User: The target is a bacterial dinitrogenase iron-molybdenum cofactor biosynthesis domain-containing protein.

Target sequence: MKIAVTSQNRRNITEHAGKCRKFWIYDIEQNRISGRTLLELPIEQSFHQSPPQQAHPLDTVQVLIAGSMGPGLQQRLAAKGIIALVTAETDPDQAVAAYLQGTLSPRGVACTHDHGHDDAHPHAHDH

Starting nanobody, numbered sequentially: QVQLVESGGGLVQPGGSLRLSCVASGFTSGSLLTNWFRQAPGKEREFVAGVSKYEGKLYYADSVKGRFTVSRDDAKNTVYLQMNSLKPEDTGVYYCKRRISLSVDSLWGQGTQVTVSS

The two are predicted to dock like this:
Amino acid sequence: MKIAVTSQNRRNITEHAGKCRKFWIYDIEQNRISGRTLLELPIEQSFHQSPPQQAHPLDTVQVLIAGSMGPGLQQRLAAKGIIALVTAETDPDQAVAAYLQGTLSPRGVACTHDHGHDDAHPHAHDH
Amino acid sequence: QVQLVESGGGLVQPGGSLRLSCVASGFTSGSLLTNWFRQAPGKEREFVAGVSKYEGKLYYADSVKGRFTVSRDDAKNTVYLQMNSLKPEDTGVYYCKRRISLSVDSLWGQGTQVTVSS
Repeated sequence: MKIAVTSQNRRNITEHAGKCRKFWIYDIEQNRISGRTLLELPIEQSFHQSPPQQAHPLDTVQVLIAGSMGPGLQQRLAAKGIIALVTAETDPDQAVAAYLQGTLSPRGVACTHDHGHDDAHPHAHDH
Repeated sequence: QVQLVESGGGLVQPGGSLRLSCVASGFTSGSLLTNWFRQAPGKEREFVAGVSKYEGKLYYADSVKGRFTVSRDDAKNTVYLQMNSLKPEDTGVYYCKRRISLSVDSLWGQGTQVTVSS
């Protein structure tokens, strides 16, 4: 299984997935990260520049995570069977780990703001 | 074995309504993503509408926005397509495609015929 994360600066999850050309591609084996590789697209293969009906280098991923994503791109990904996720998380490793654990917030809420005291942090040393 | 069964197709006059169902059998959890596609004779299959398990996000092709509604009943493992204000150009075979898990390919139903004519 493969998870893509938009990362134009190679450090953080970036906004505007349609214009993004750099993605961390995480390889997932048995619900664990087994590795990651940087994918850089030519400008003509960004989602903004590429036709939605043609084969795309990211067609092999099962999930795409971004800081923001227009509704047209979300529909394009969904129609291809790719799970489109928008998150306020800025660390690619943290976002993927949280997704695999079912704790990633999908829309601009980093971690359980509705349950910030929540059991989501029971093993923090300082709780 | 997981199988998808579409139902609810038929013959209807322009302006009429139909409700399609996509029932998944042989699994205990809802699909990650359920899409409806349609194919008219001599045309390529096209995306119609879909629903993601993630926040129940809904997607609609421009040609059906405001006329079609996707909904789901997780207790019955069923996704519905309510089609209102049907037009002759909505005629075709409607297919359900479901991604049950990330580790297996999406499943296709066998399709249900929708015919809109006077």

Advisor: All structures and outcomes here are inferred from a model's predictions, not measured.

User: Do tyrosine 54 to glutamine and tyrosine 59 to histidine make a better or a worse binder?

Advisor: A far worse one, as predicted. In the parent sequence's CDR2, Tyr54 rests on target Leu85 and Pro106, and Tyr59 on target Gln74, Gln75 and Ala78. The variant has no reliable pose, perhaps because smaller, more polar side chains cover these patches poorly.

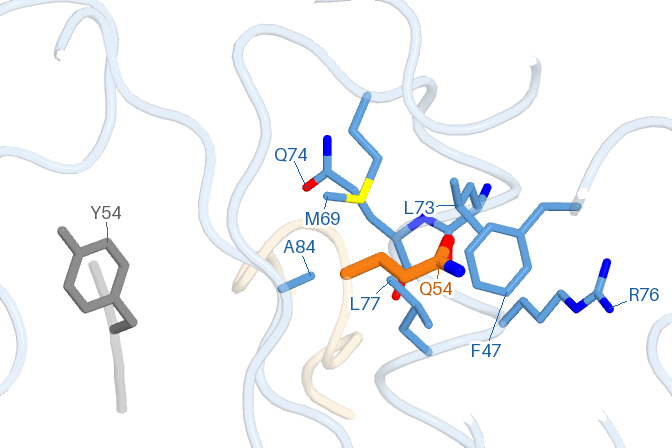
Tyrosine 54 to glutamine, overlaid on the parent pose near target Gln74 and Leu77, with the old side chain gray, the new orange and the target blue. The close-ups each come from a single predicted structure, whose polar contacts are dashed; only those that persist from model to model count as bonds in the text.

User: State whether asparagine 35 to aspartate, tyrosine 54 to tryptophan and tyrosine 59 to phenylalanine are favourable for binding.

Advisor: Strongly unfavourable in the model, which cannot place the binder confidently. CDR1's Asn35 hydrogen-bonds to the backbone of target Ala78, and aspartate lacks its donor group. The added bulk at 54 or missing hydroxyl at 59 could also matter.

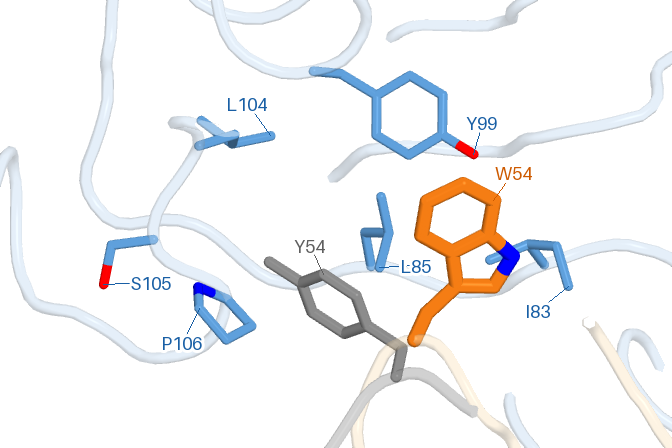
Tyrosine 54 to tryptophan, overlaid on the parent pose near target Leu85 and Pro106.

User: Do asparagine 35 to aspartate and arginine 99 to lysine undermine what the parent sequence does well?

Advisor: Yes, badly, by prediction, leaving no dependable pose. CDR3's Arg99 normally hydrogen-bonds to the backbone of target Gly81. Lysine keeps the charge with different geometry, so this pair may disturb both that bond and Asn35's.

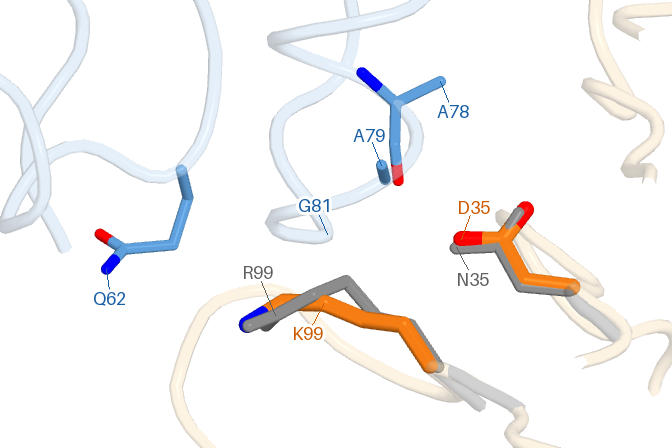
Arginine 99 to lysine and asparagine 35 to aspartate, overlaid on the parent pose near target Ala78 and Gly81.

User: Is the binder better or worse with tyrosine 54 to phenylalanine, lysine 57 to tyrosine and tyrosine 59 to leucine?

Advisor: Far worse, the model predicts, and its placement is uncertain. CDR2's Lys57 only grazes target Gln74 in the parent sequence. Losing the broad ring at 59 is a plausible cause, though not an isolated one.

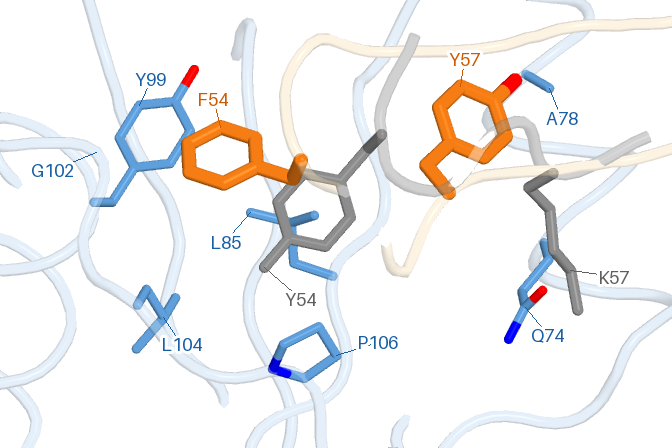
Tyrosine 54 to phenylalanine and lysine 57 to tyrosine, near target Gln74, Leu85 and Pro106.

User: Are serine 31 to isoleucine, tyrosine 54 to phenylalanine and glutamate 55 to aspartate favourable or unfavourable?

Advisor: Strongly favourable for predicted binding, so this becomes the parent sequence. Phe54 keeps target Leu85 and Pro106 and adds Leu104 and Ser105, a largely nonpolar patch that may suit a ring without a hydroxyl. Beside it, Asp55 retains target Pro106 but gives up the salt bridge to Arg107. CDR1's position 31 makes no lasting contact either way.

Elsewhere, binder Leu32 gains target Ile83 and Tyr99, and Lys57 settles against target Gln74, while binder Leu102 leaves target Met1, Val63 and Tyr99.

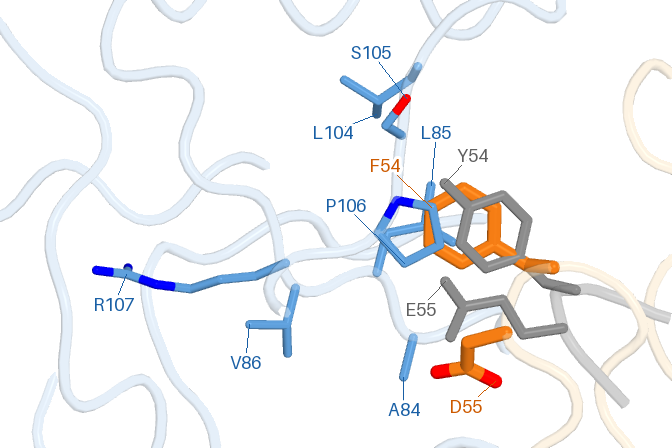
Tyrosine 54 to phenylalanine and glutamate 55 to aspartate, near target Leu85, Pro106 and Arg107.

User: Do leucine 33 to glutamine, arginine 99 to tyrosine and serine 103 to isoleucine undermine the parent sequence?

Advisor: Yes, predicted binding falls sharply, with no credible pose. CDR1's Leu33 ordinarily covers target Ala78 and Gly81, Arg99 meets target Gly81 and Ile83, and CDR3's Ser103 skims target Met1 and Gln62. Putting a polar group on that nonpolar surface and removing arginine's hydrogen bond could both hurt.

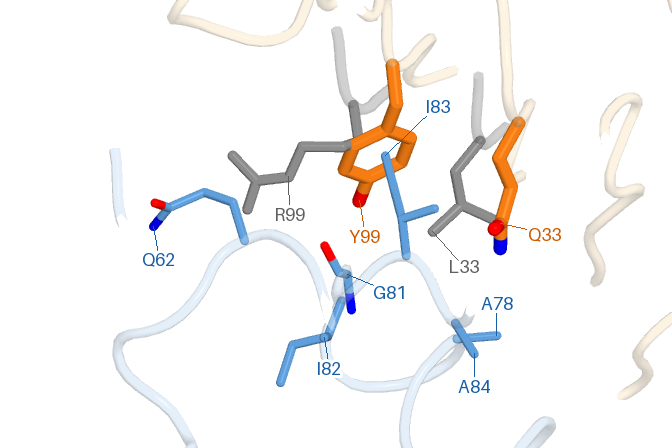
Arginine 99 to tyrosine and leucine 33 to glutamine, near target Ala78, Gly81 and Ile83.

User: Do leucine 32 to methionine and lysine 57 to asparagine give a better or a worse binder?

Advisor: A better one in the prediction, and both swaps carry forward. Met32 in CDR1 keeps target Ile83 but loses Tyr99. Asn57 preserves lysine's hydrogen bond to target Gln74 without its packing. These thinner contacts do not explain the gain.

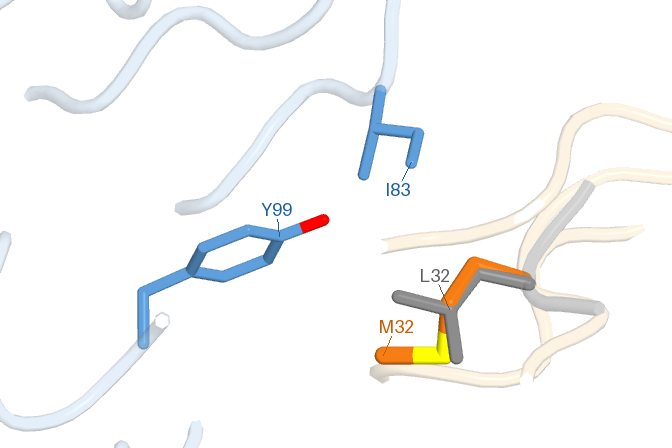
Leucine 32 to methionine, near target Ile83 and Tyr99.

User: State whether threonine 34 to serine, serine 52 to asparagine and serine 101 to alanine are favourable.

Advisor: Favourable, as modelled, making this the parent sequence. CDR2's Asn52 hydrogen-bonds to the backbone of target Ala84, where serine made no regular contact, so its longer reach may help. Binder Tyr59 also gains a hydrogen bond to target Gln74. CDR3's Ala101 keeps its backbone bond to target Tyr99, which needs no hydroxyl, and CDR1's position 34 stays off the interface.

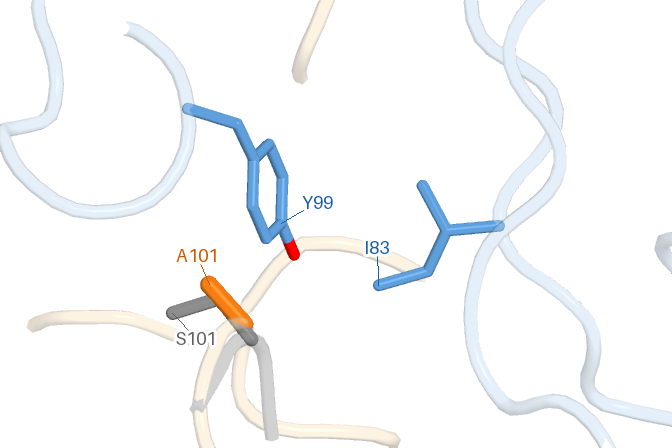
Serine 101 to alanine, near target Ile83 and Tyr99.

User: Do leucine 58 to threonine, isoleucine 100 to leucine and valine 104 to proline undermine the existing interface?

Advisor: No, they are predicted to build on it, and all are kept. CDR2's position 58 remains out of contact. In CDR3, Leu100 now brushes target Ile83, and Pro104 lies against target Met1 as valine did. Proline might steady the loop, but the contacts reveal little.

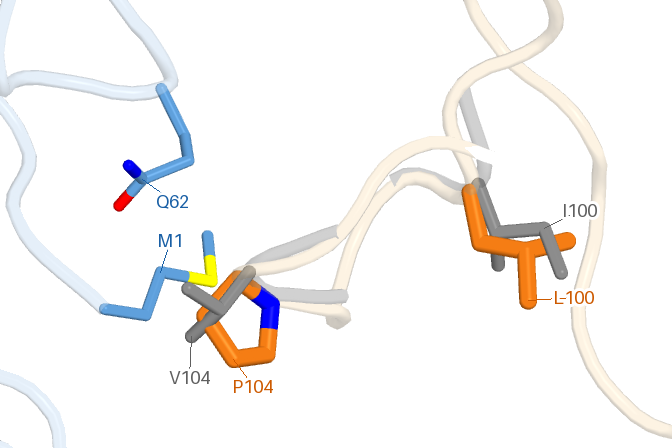
Valine 104 to proline and isoleucine 100 to leucine, near target Met1 and Gln62.

User: Is the binder better or worse after phenylalanine 54 to asparagine and serine 103 to asparagine?

Advisor: Worse, by prediction. Asn54 holds target Leu85 and Pro106 but loses Leu104 and Ser105, while position 103 still only skims target Met1 and Gln62. The smaller footprint at 54 is the likelier cause.

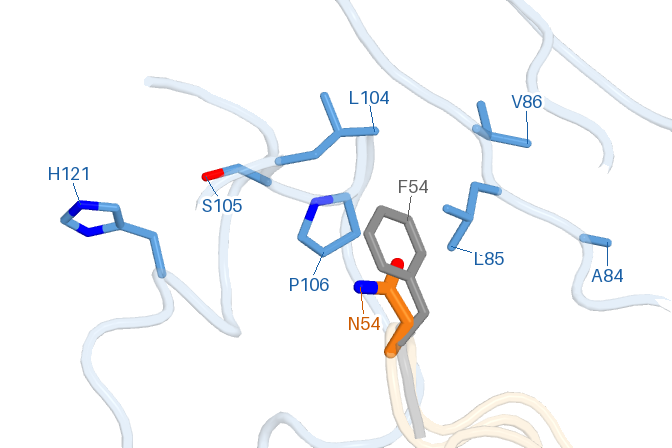
Phenylalanine 54 to asparagine, near target Leu85, Leu104, Ser105 and Pro106.

User: Are glycine 30 to aspartate, isoleucine 31 to threonine and asparagine 52 to tryptophan favourable or unfavourable?

Advisor: Highly unfavourable in the model, which finds no convincing pose. Neither CDR1 position has a stable contact in the parent sequence. Tryptophan may be too bulky to replace Asn52 against the backbone of target Ala84, and losing glycine could restrict CDR1.

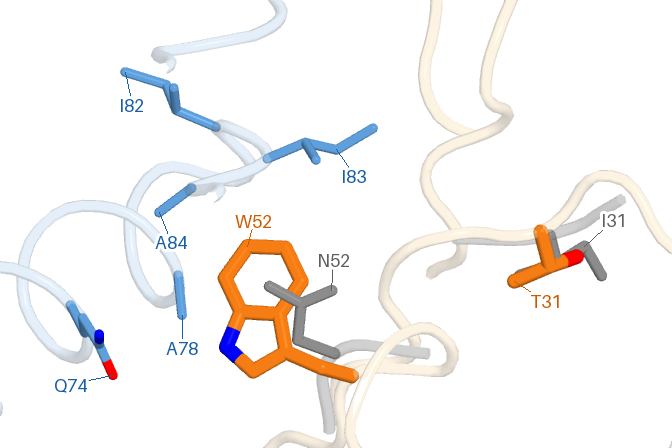
Asparagine 52 to tryptophan and isoleucine 31 to threonine, near target Ile83 and Ala84.

User: Do lysine 53 to proline and proline 104 to methionine undermine what already works?

Advisor: Yes, severely, the model predicts. Met104 still meets target Met1, and CDR2's position 53, previously free, now touches target Ile83. Binder Phe54 gains target Ile83 and Tyr99, and Arg99 bonds to the backbone of target Gln62. However, binder Met32, Leu33 and framework Phe47 lose target Ile83, Ala78 and Gln75, respectively. Proline may reshape CDR2 and shift the fit.

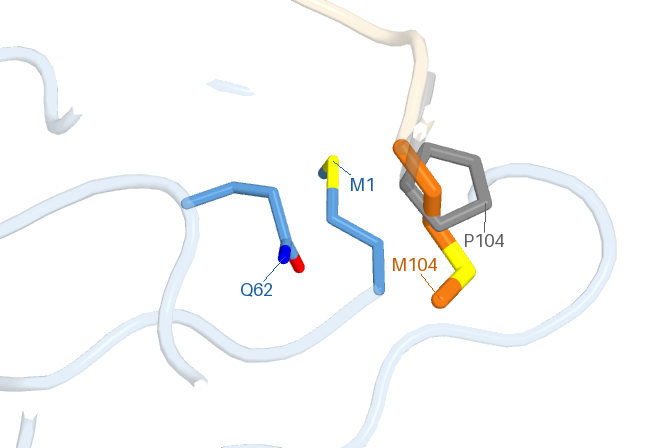
Proline 104 to methionine, near target Met1 and Gln62.

User: Do aspartate 55 to serine, tyrosine 59 to valine and arginine 99 to methionine make a better or a worse binder?

Advisor: A much worse one, computationally, without a trustworthy pose. Asp55 ordinarily touches target Pro106. Valine probably cannot span the target helix as Tyr59 does, and methionine cannot replace Arg99's hydrogen bond to target Gly81.

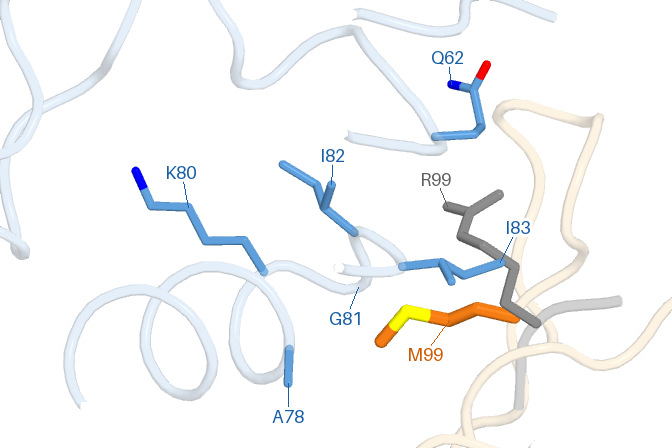
Arginine 99 to methionine, overlaid on the parent pose near target Gln62, Gly81 and Ile83.

User: State whether leucine 33 to tyrosine, glycine 56 to tyrosine and alanine 101 to proline are favourable.

Advisor: Very unfavourable, as predicted, with the pose unresolved. Tyrosine may crowd Leu33's seat on target Ala78, Gly81 and Ile83. Proline lacks a backbone NH and could disrupt Ala101's bond to target Tyr99. Gly56 has no regular target contact but may help CDR2 turn.

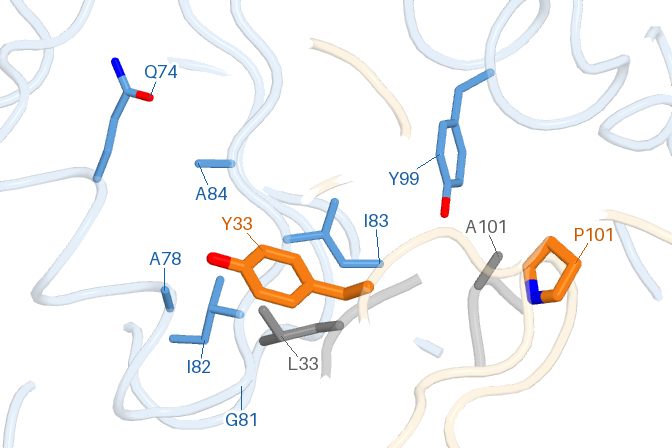
Leucine 33 to tyrosine and alanine 101 to proline, near target Ala78, Ile83 and Tyr99.

User: Do asparagine 52 to leucine, phenylalanine 54 to glutamine and arginine 99 to threonine undermine the parent sequence?

Advisor: Yes, predicted binding weakens. Leu52 and Thr99 make only glancing contacts, losing the bonds to target Ala84 and Gly81. Gln54 keeps target Leu85 and Pro106 and bonds to Leu104's backbone, but no longer packs against Leu104 or Ser105. Binder Pro104 moves from target Met1 to Gln62. One new bond apparently cannot offset the losses.

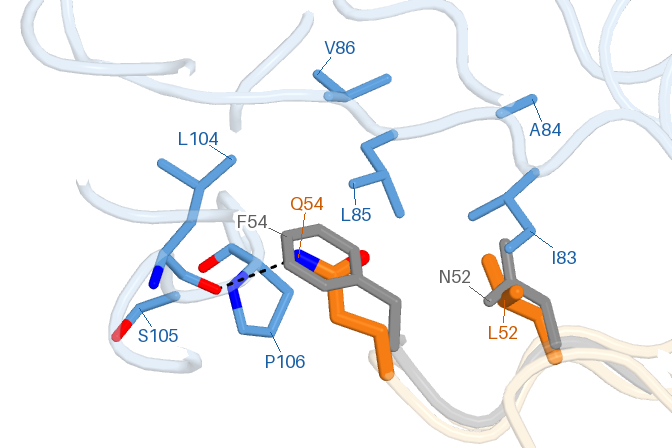
Phenylalanine 54 to glutamine and asparagine 52 to leucine, near target Ala84, Leu85 and Leu104.

User: Is the binder better or worse with asparagine 35 to lysine, leucine 100 to isoleucine and serine 103 to asparagine?

Advisor: Far worse in the prediction, with no assured placement. Earlier variants hold a pose with binder Ile100 or Asn103, both at marginal contact positions. That points toward lysine, perhaps too long to reproduce Asn35's bond to target Ala78.

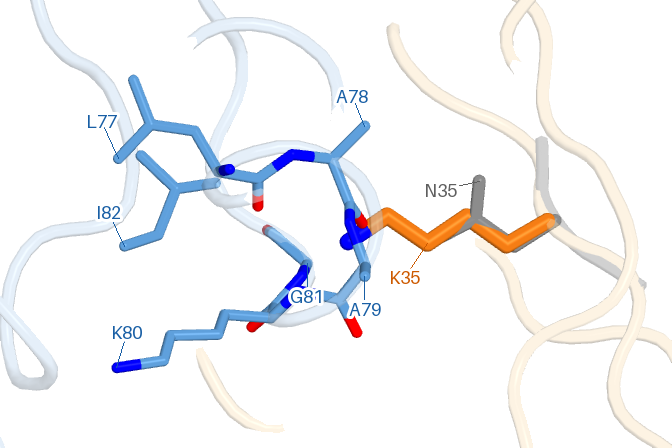
Asparagine 35 to lysine, overlaid on the parent pose near target Ala78 and Gly81.

User: Which design comes out best, and what does this target want?

Advisor: The ninth variant, with a confidently modelled interface and far better predicted binding than the start: QVQLVESGGGLVQPGGSLRLSCVASGFTSGIMLSNWFRQAPGKEREFVAGVNKFDGNTYYADSVKGRFTVSRDDAKNTVYLQMNSLKPEDTGVYYCKRRLALSPDSLWGQGTQVTVSS

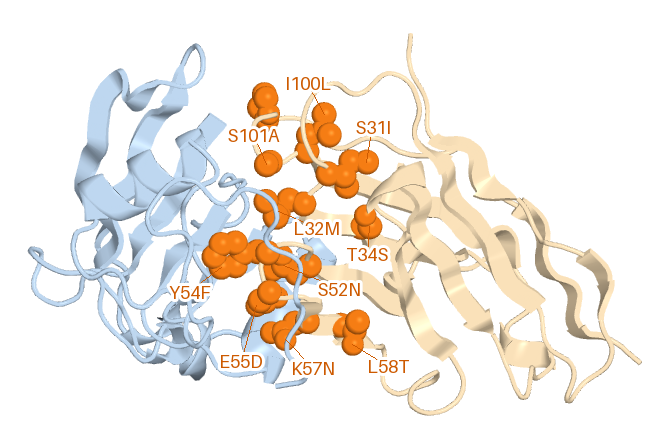
The final complex, with the target pale blue, the binder pale orange and changed side chains as orange spheres.

The predictions favor hydrogen bonds to the target's backbone, from binder Asn35 to Ala78, Asn52 to Ala84 and Arg99 to Gly81. They also favor nonpolar cover: Phe54 on target Leu85 and Leu104 through Pro106, Leu33 and Met32 around target Ile83, and Pro104 on target Met1. Along the target's helix from Gln74 to Ala79, they favor rings at binder 47 and 59, with a hydrogen-bonding side chain at 57. The salt bridge to target Arg107 appears dispensable.

They disfavor replacing binder Leu33, Asn35, Tyr59 or Arg99, small or amide side chains at 54, bulky nonpolar ones at 52, and proline at 53 or 101. Because every variant combines swaps, each single-position preference remains an inference.